A single glutamate near the end of the target sits cradled by the backbone of an antibody loop. The target is menaquinone-dependent protoporphyrinogen oxidase from Kribbella, and the binder is an Fv with a heavy chain (HC) and a light chain (LC).

Target: MTVLITYATKMGATASIAAAIGVELRAAGFTVDVHELGAVQAVTPYDAVILGSAIYQGRWLPEAVRFLRRHERQLRTRRVWLFHSGPIGTGSRPDQPVPADVARLAREIGAPPVKTFAGDLQPDAVLHHADLERLVGDSRDWQDVRAWSHHIATALETPPAD

Starting design: VH: QVQLVQSGAEVKKPGSSVKVSCKASGYTFTNYLISWVRQAPGQGLEWIGGIGTRFGTTNYNAKFQGRVTITVDKSTTTAYMELSSLRSEDTAVYFCARSSALKHYNGLAVWGQGTTVTVSS VL: DIQMTQSPSSLSASVGDRVTITCKASQSVDWALAWYQQKPGKAPKFLIYAGSSLHSGVPDRFSGSGSGTDFTLTISSLQPEDFATYFCQQDYDPPNTFGQGTKLEIK

Computed backbone of the complex, before any changes:
């Protein structure tokens, strides 16, 4: 089982969230690559893809939307999870809307609904499990990242139905 | 025949533990998730947690964090749920349930018959 | 945690009636909603997934609609076997909470 975690970010919060998800999935025993979107040429080497974008003015970064459109066919045959970090300064806002173009693409791909994380999560170097243990110990928002990562890890234990 | 068969009813004292088993048959055990759900008398359904059956990765409802342990035994195709530090409000019917075959839809398609756990002082 | 609130808590209806049951989420769950039927003393039965898709073997008098926070289960013409308690469940974000249930009784 090989997992790609890929992201588009401007201020680093989305990259830090992606890194934390990677730490959790590696701890669960998965082989994980974590790459910025620009470094990803193909999704076909991976059994599962987790893709995130920063969100500004109610929109995902254009490169993330283009990536979803470009790889839509290949993503439909894989396990796909999508996330975004909400607008900067909003904190955890469970009612933050998903942009309509992204929601449509998620449905076309067969991904679950997009997960919203707090947009003001402090960027942090999450290199090892000890970094994440520290962050989770002090922050309910980082506990949310961990919980979502464990949800994905549990779901990845089942093979794709197709 | 796809089936989940649970262990029998339990009567427990407060402060003790209970371990409920859920024997799966009629399908490839490692292809599906197992979840645990409880229902107190006259009440609704409450999700306890779930487990992946290949590697044993768990996801728990924070309400039960520190008191619940969910495990699987692949060789007997059996899932277990252990709840410790029992209280009277833990009196409920405990169900195991298997996920559907649908991609990204975690609907609970197959249910065990339920195990009644009574906690009385 | 996402709270799921069903309405009504109970209702009485006659065979042949059209019945609607609603489920409201405390935040958007997009389309990630399931419906279950439970008869007394029995385990729940899976009816509807993804808000509106019928599970295999479920009669087509059952239908689901809605997205976001507001969802509806409809039974177009009640049959005697439909008198039960109905639960919604969100599968958007753990814990995958259930509604408190709607008891459908024969009038």
């Amino acid at each position: 089982m090989t997992v790609l975690i890929t992201y588009a970010t401007k201020m680093g919060a989305t990259a830090s969230i992606a890194a934390a998800i990677g730490v959790e999935l590696r701890a669960a025993g998965f082989t994980v690559d974590v790459h910025e979107l620009g470094a990803v040429q193909a999704v076909t080497p991976y059994d599962a893809v987790i893709l995130g974008s920063a969100i500004y003015q109610g929109r995902w970064l254009p490169e993330a939307v283009r990536f979803l459109r470009r790889h839509e066919r290949q993503l439909r045959t894989r396990r796909v999870w999508l996330f975004h970090s909400g607008p900067i300064g909003t904190g955890s806002r469970p009612d933050q809307p998903v942009p309509a173009d992204v929601a449509r693409l998620a449905r076309e791909i067969g991904a679950p609904p997009v997960k919203t994380f707090a947009g003001d999560l402090q960027p942090d170097a999450v290199l090892h499990h000890a970094d994440l243990e520290r962050l989770v110990g002090d922050s309910r928002d980082w506990q949310d990242v961990r919980a979502w990562s464990h949800h994905i890890a549990t779901a990845l234990e089942t093979p794709p139905a197709d | 025949q796809v089936q989940l068969v649970q262990s029998g009813a339990e009567v427990k004292k407060p402060g003790s533990s209970v371990k409920v088993s859920c024997k799966a048959s009629g399908y490839t055990f490692t292809n599906y998730l197992i979840s645990w759900v409880r229902q107190a008398p006259g009440q609704g359904l409450e999700w306890i947690g779930g487990i992946g059956t290949r590697f044993g990765t768990t996801n728990y409802n924070a309400k039960f964090q520190g008191r619940v342990t969910i495990t699987v035994d692949k060789s007997t195709t059996t899932a277990y749920m252990e709840l410790s530090s029992l209280r009277s409000e833990d009196t409920a019917v405990y169900f195991c349930a298997r996920s559907s075959a649908l991609k990204h839809y975690n609907g609970l398609a197959v249910w065990g018959q339920g195990t009644t756990v009574t906690v009385s002082s | 945690d996402i709270q799921m609130t069903q309405s009504p808590s109970s209702l009485s209806a006659s065979v042949g009636d059209r019945v609607t049951i609603t489920c409201k989420a405390s935040q958007s769950v997009d389309w990630a909603l399931a419906w279950y039927q439970q008869k007394p003393g029995k385990a729940p039965k899976f009816l509807i997934y993804a808000g509106s898709s019928l599970h295999s073997g479920v009669p087509d008098r059952f239908s689901g609609s809605g997205s976001g926070t507001d969802f509806t289960l409809t039974i177009s013409s009640l049959q005697p076997e439909d008198f039960a308690t109905y639960f919604c469940q969100q599968d958007y974000d753990p814990p995958n909470t259930f509604g408190q249930g709607t008891k459908l009784e024969i009038k």

Every structure and binding outcome here comes from a model, not from a measurement. Numbering runs sequentially along each chain, and residues without HC or LC belong to the target. That glutamate is E157, held by CDR-H2, while the light chain gathers around P113.

## Round 1: HC 32

Would an HC Y32D variant lose its grip on the target? Yes, its predicted grip loosens greatly. This CDR-H1 tyrosine only grazes T158, yet the variant cannot be placed reliably. So slight a contact hardly explains the loss; the ring may support the loop itself.

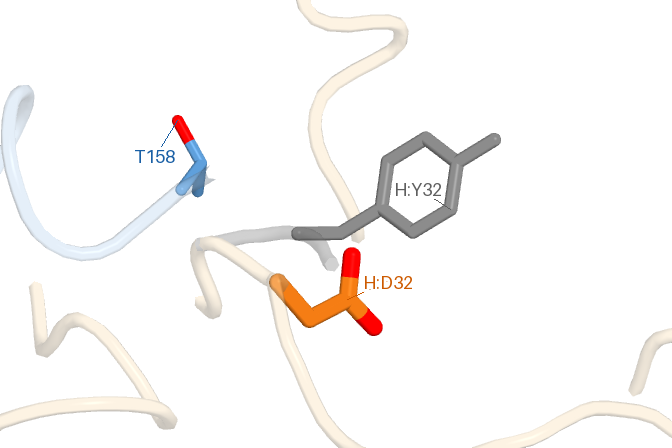
HC Y32D overlaid on the earlier pose near T158, with the old side chain gray, the new one orange and the target blue. In every panel, a dashed line is a polar contact in that particular model; the text counts only contacts that most of the models share.

## Round 2: HC 55 and 57

Does binding survive HC F55N/T57R intact? No, it is predicted to weaken sharply. In CDR-H2, HC F55 rests against F30 and HC T57 against A153 and T154, and both hydrogen-bond to E157. The variant has no dependable pose, and this round alone cannot apportion the blame.

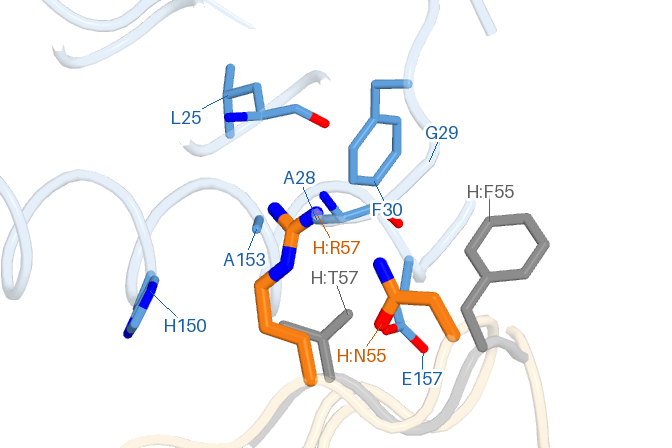
HC F55N/T57R overlaid on the earlier pose, with A28, F30, A153 and E157.

## Round 3: HC 31

Is HC N31V a poorer binder than the starting design? No, it is modelled as equivalent. Either side chain lies against P159, so this CDR-H1 contact apparently needs no amide. The asparagine stays.

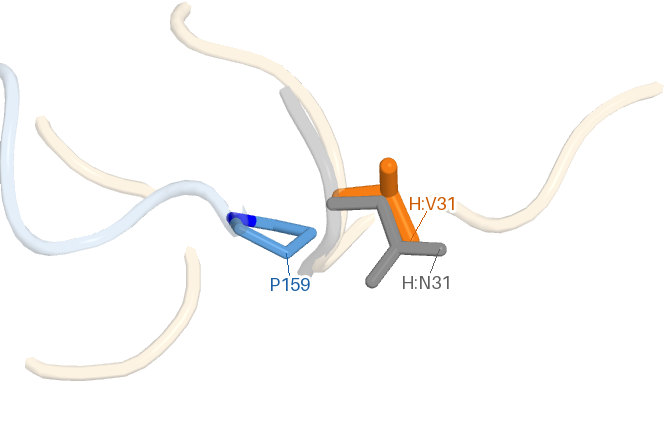
HC N31V beside P159.

## Round 4: HC 57

Would HC T57R alone loosen the grip? No, the predicted grip tightens greatly, and the swap is carried forward. Arginine keeps threonine's backbone hydrogen bond to E157 and replaces its side-chain hydrogen bond with a salt bridge. It leaves T154 but reaches F30 and A28, bonding to the latter's backbone, while HC F55 gives up F30.

A long, positive side chain seems to suit an acid with nonpolar neighbours. The loss in round 2 therefore probably comes from HC F55N, alone or in combination.

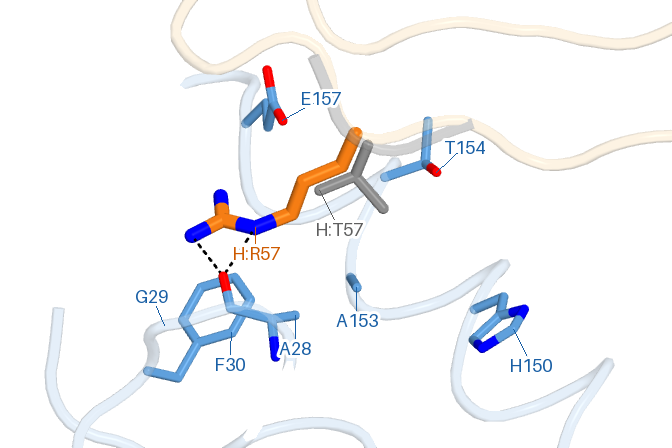
HC T57R among A28, F30, A153, T154 and E157.

## Round 5: LC 32

Does binding come through LC A32V unharmed? No, computed binding falls steeply. The CDR-L1 alanine sits against P113, and with valine no trustworthy pose emerges. There is probably no room for two more methyl groups, and alanine stays.

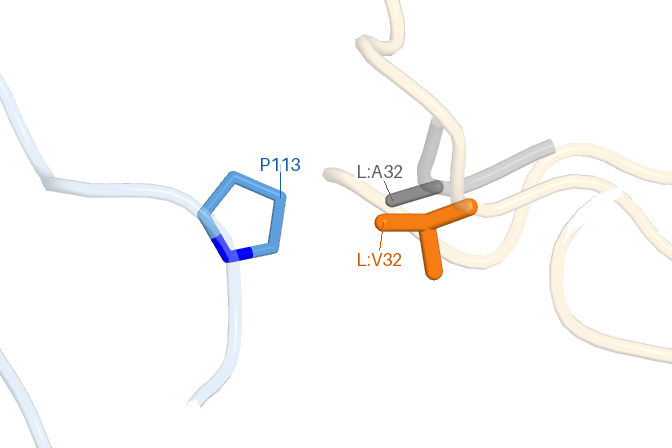
LC A32V beside P113.

## Round 6: HC 52

Is HC G52L a poorer binder than the best design so far? Yes, it is predicted to be far poorer. This CDR-H2 glycine just brushes T154 and E157. Leucine presses on E157, but the antibody shifts: HC T53 loses its backbone bond to E157, and HC L33 leaves T154 and T158. The added bulk seems to pry the cradle open.

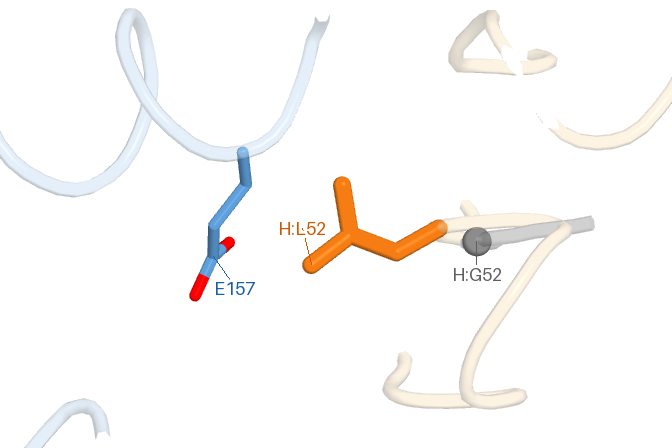
HC G52L at E157, with the old binder overlaid on the new pose.

## Round 7: LC 31

If LC W31P were made, would it lose grip? No, the modelled grip stays about the same. The CDR-L1 tryptophan covers R107, P112 and P113, whereas proline meets only P113. Those extra contacts appear to be worth little, though the tryptophan remains in the design.

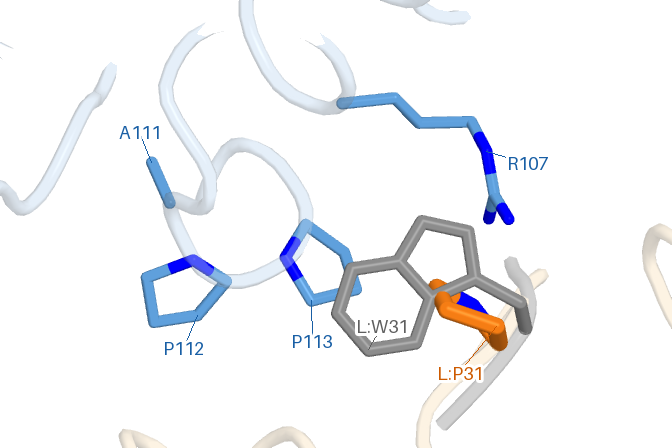
LC W31P with R107, P112 and P113.

## Round 8: LC 96

Does binding survive LC N96W intact? Yes, and it is predicted to improve, so the swap is kept. The CDR-L3 asparagine has no lasting contact, while tryptophan reaches H151, which LC P94 releases. A broad aromatic ring plausibly covers this helical histidine better.

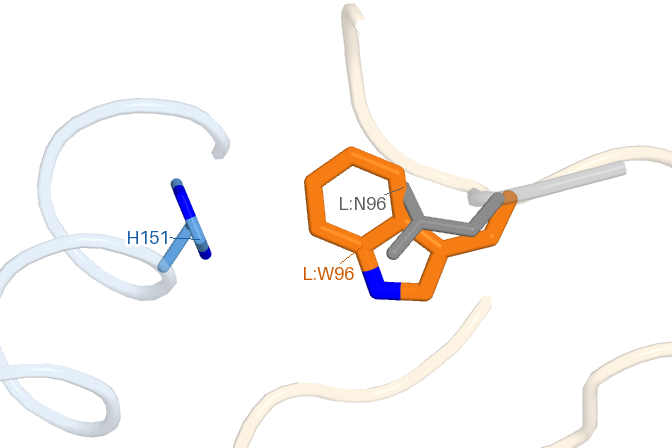
LC N96W beside H151.

## Round 9: LC 27

Does LC Q27I make a poorer binder? No, an equivalent one by prediction, and it is not kept. The CDR-L1 glutamine skims the target's P94, and isoleucine finds no regular partner. The position seems too peripheral to matter much.

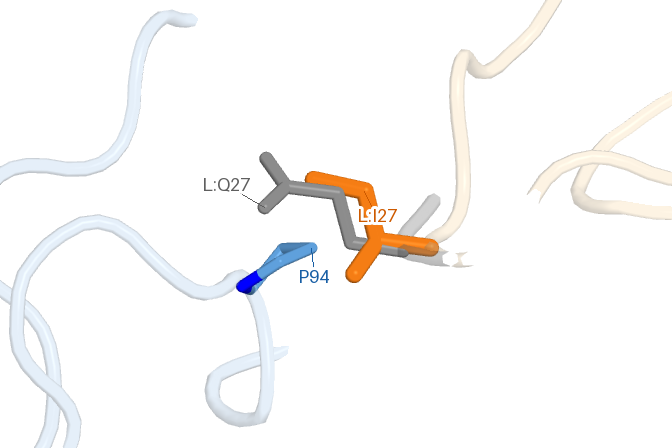
LC Q27I near the target's P94.

## Round 10: LC 31

Would LC W31V cost the antibody its grip? No, the expected grip is much the same, and the design is unchanged. Valine gives up tryptophan's hold on R107, P112 and P113, and LC A32 also slips off P113. As with proline, touching the target evidently differs from contributing to binding.

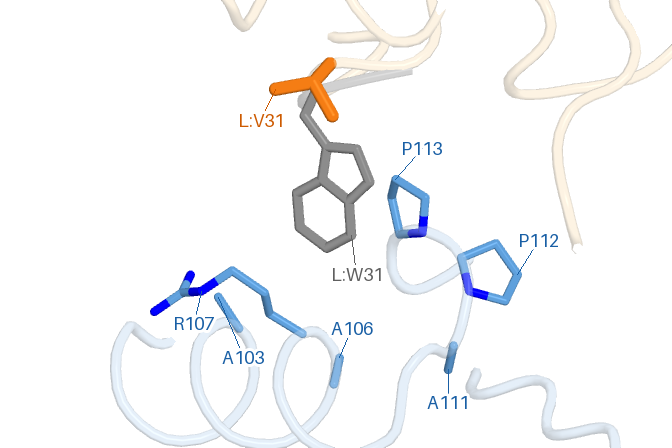
LC W31V with R107, A111, P112 and P113.

## Round 11: HC 52

Does binding withstand HC G52R? No, modelled binding weakens severely. Unlike glycine, arginine forms a salt bridge with E157, but the antibody moves, and HC T53 and HC R54 lose their backbone bonds to that glutamate. The charge pairing seen at HC 57 apparently cannot pay for a disturbed loop here.

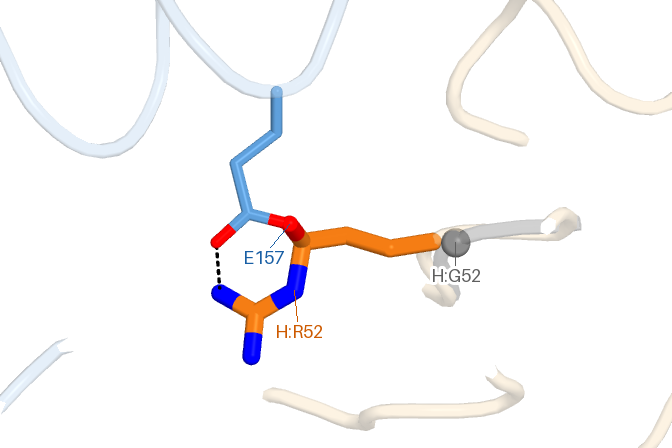
HC G52R at E157, with the old binder overlaid on the new pose.

## Round 12: HC 52

Is HC G52Q a poorer binder than the best design so far? Yes, it is predicted to be poorer, though the drop is smaller than with leucine or arginine. Glutamine also leans on E157, shifts the pose and costs HC T53 and HC R54 their backbone bonds. Nonpolar, charged and polar replacements all lose, which points to size, and glycine stays.

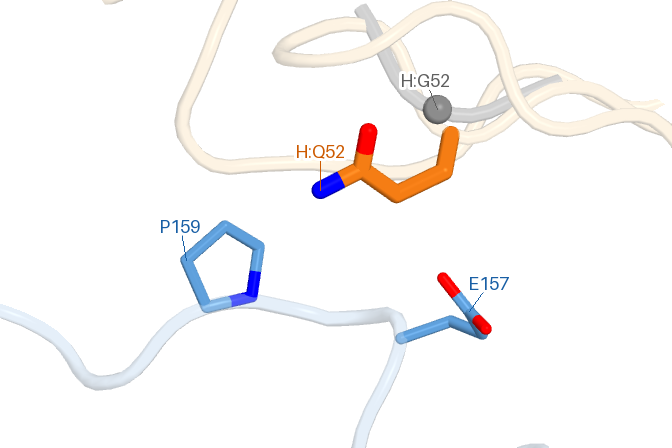
HC G52Q with E157 and P159, the old binder overlaid on the new pose.

## Round 13: HC 106

Would the grip slacken with HC N106Y? No, the computed grip holds about level. The CDR-H3 asparagine hardly reaches H151, while tyrosine lies against both H151 and A155. HC H104 meanwhile loses R79, perhaps offsetting the gain, and the swap is set aside.

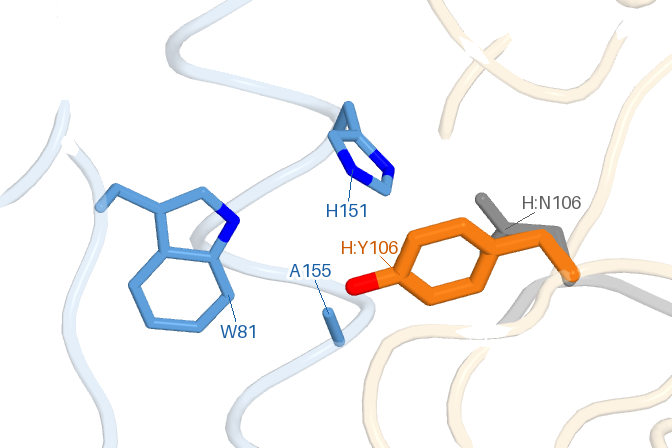
HC N106Y with W81, H151 and A155.

## Round 14: LC 30 and 31

Does binding survive LC D30Y/W31Q intact? Yes, and the prediction improves, so both swaps are carried forward. Tyrosine keeps aspartate's contact with P113 and adds V98. Glutamine abandons tryptophan's R107 and P112 and merely grazes P113, which LC A32 releases.

An aromatic ring plausibly suits this nonpolar patch better than a carboxylate, and a smaller neighbour may give it room. Neither swap is tested alone, so the credit belongs to the pair.

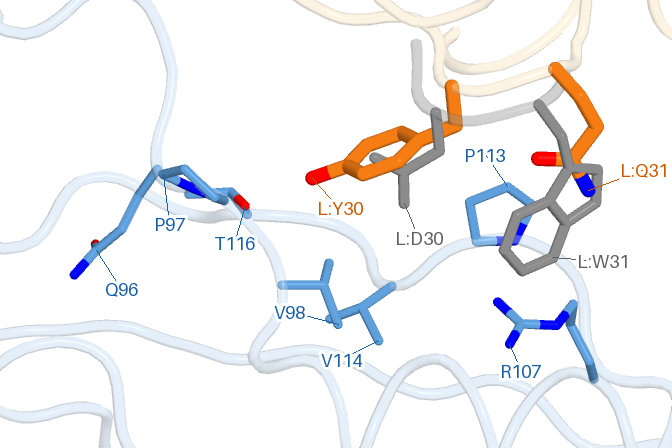
LC D30Y/W31Q with V98, R107 and P113.

## Round 15: HC 33

Is HC L33V a poorer binder? No, it is predicted to be comparable, and leucine is retained. The CDR-H1 leucine spans T154 and T158, while the shorter valine reaches only T154. A new backbone bond from HC R57 to T154 may help compensate.

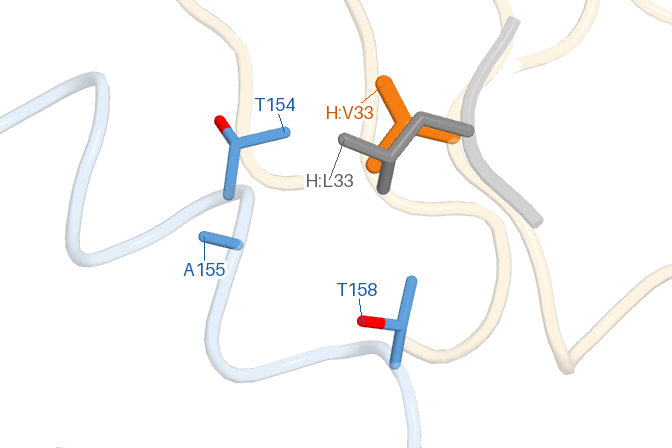
HC L33V with T154, A155 and T158.

## What the target wants

Which design comes out best overall? It carries HC T57R and LC D30Y/W31Q/N96W, and is predicted to bind far better than the start.

Final design: VH: QVQLVQSGAEVKKPGSSVKVSCKASGYTFTNYLISWVRQAPGQGLEWIGGIGTRFGRTNYNAKFQGRVTITVDKSTTTAYMELSSLRSEDTAVYFCARSSALKHYNGLAVWGQGTTVTVSS VL: DIQMTQSPSSLSASVGDRVTITCKASQSVYQALAWYQQKPGKAPKFLIYAGSSLHSGVPDRFSGSGSGTDFTLTISSLQPEDFATYFCQQDYDPPWTFGQGTKLEIK

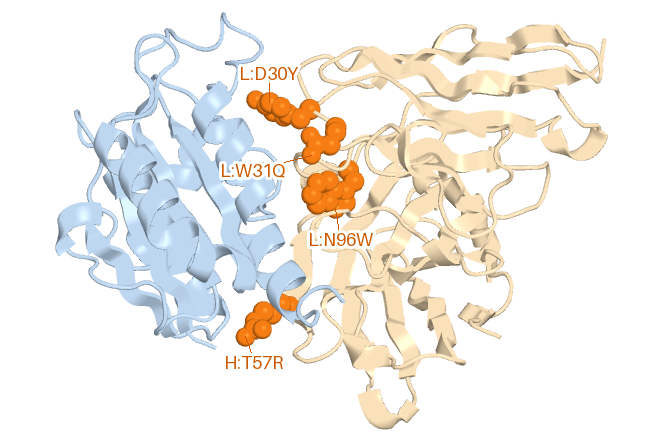
The final complex, with the target pale blue, the binder pale orange and the side chains that differ from the start as orange spheres.

Above all, the predictions favor a CDR-H2 backbone wrapped around E157, with glycine at HC 52 leaving room and arginine at HC 57 pairing with the charge and reaching A28 and F30. They also favor a large aromatic at LC 96 against H151, and tyrosine at LC 30, alongside glutamine at LC 31, over V98 and P113. HC H104 on W81, LC Y92 along P113 and V114, and LC D93 paired with K115 also belong to the modelled interface, though no round tests them.

The swaps tried singly at HC 31, HC 33, HC 106, LC 27 and LC 31 make little predicted difference. The predictions argue against bulk at HC 52 or LC 32, against trading the HC Y32 ring for an acid and, less directly, against asparagine in place of HC F55.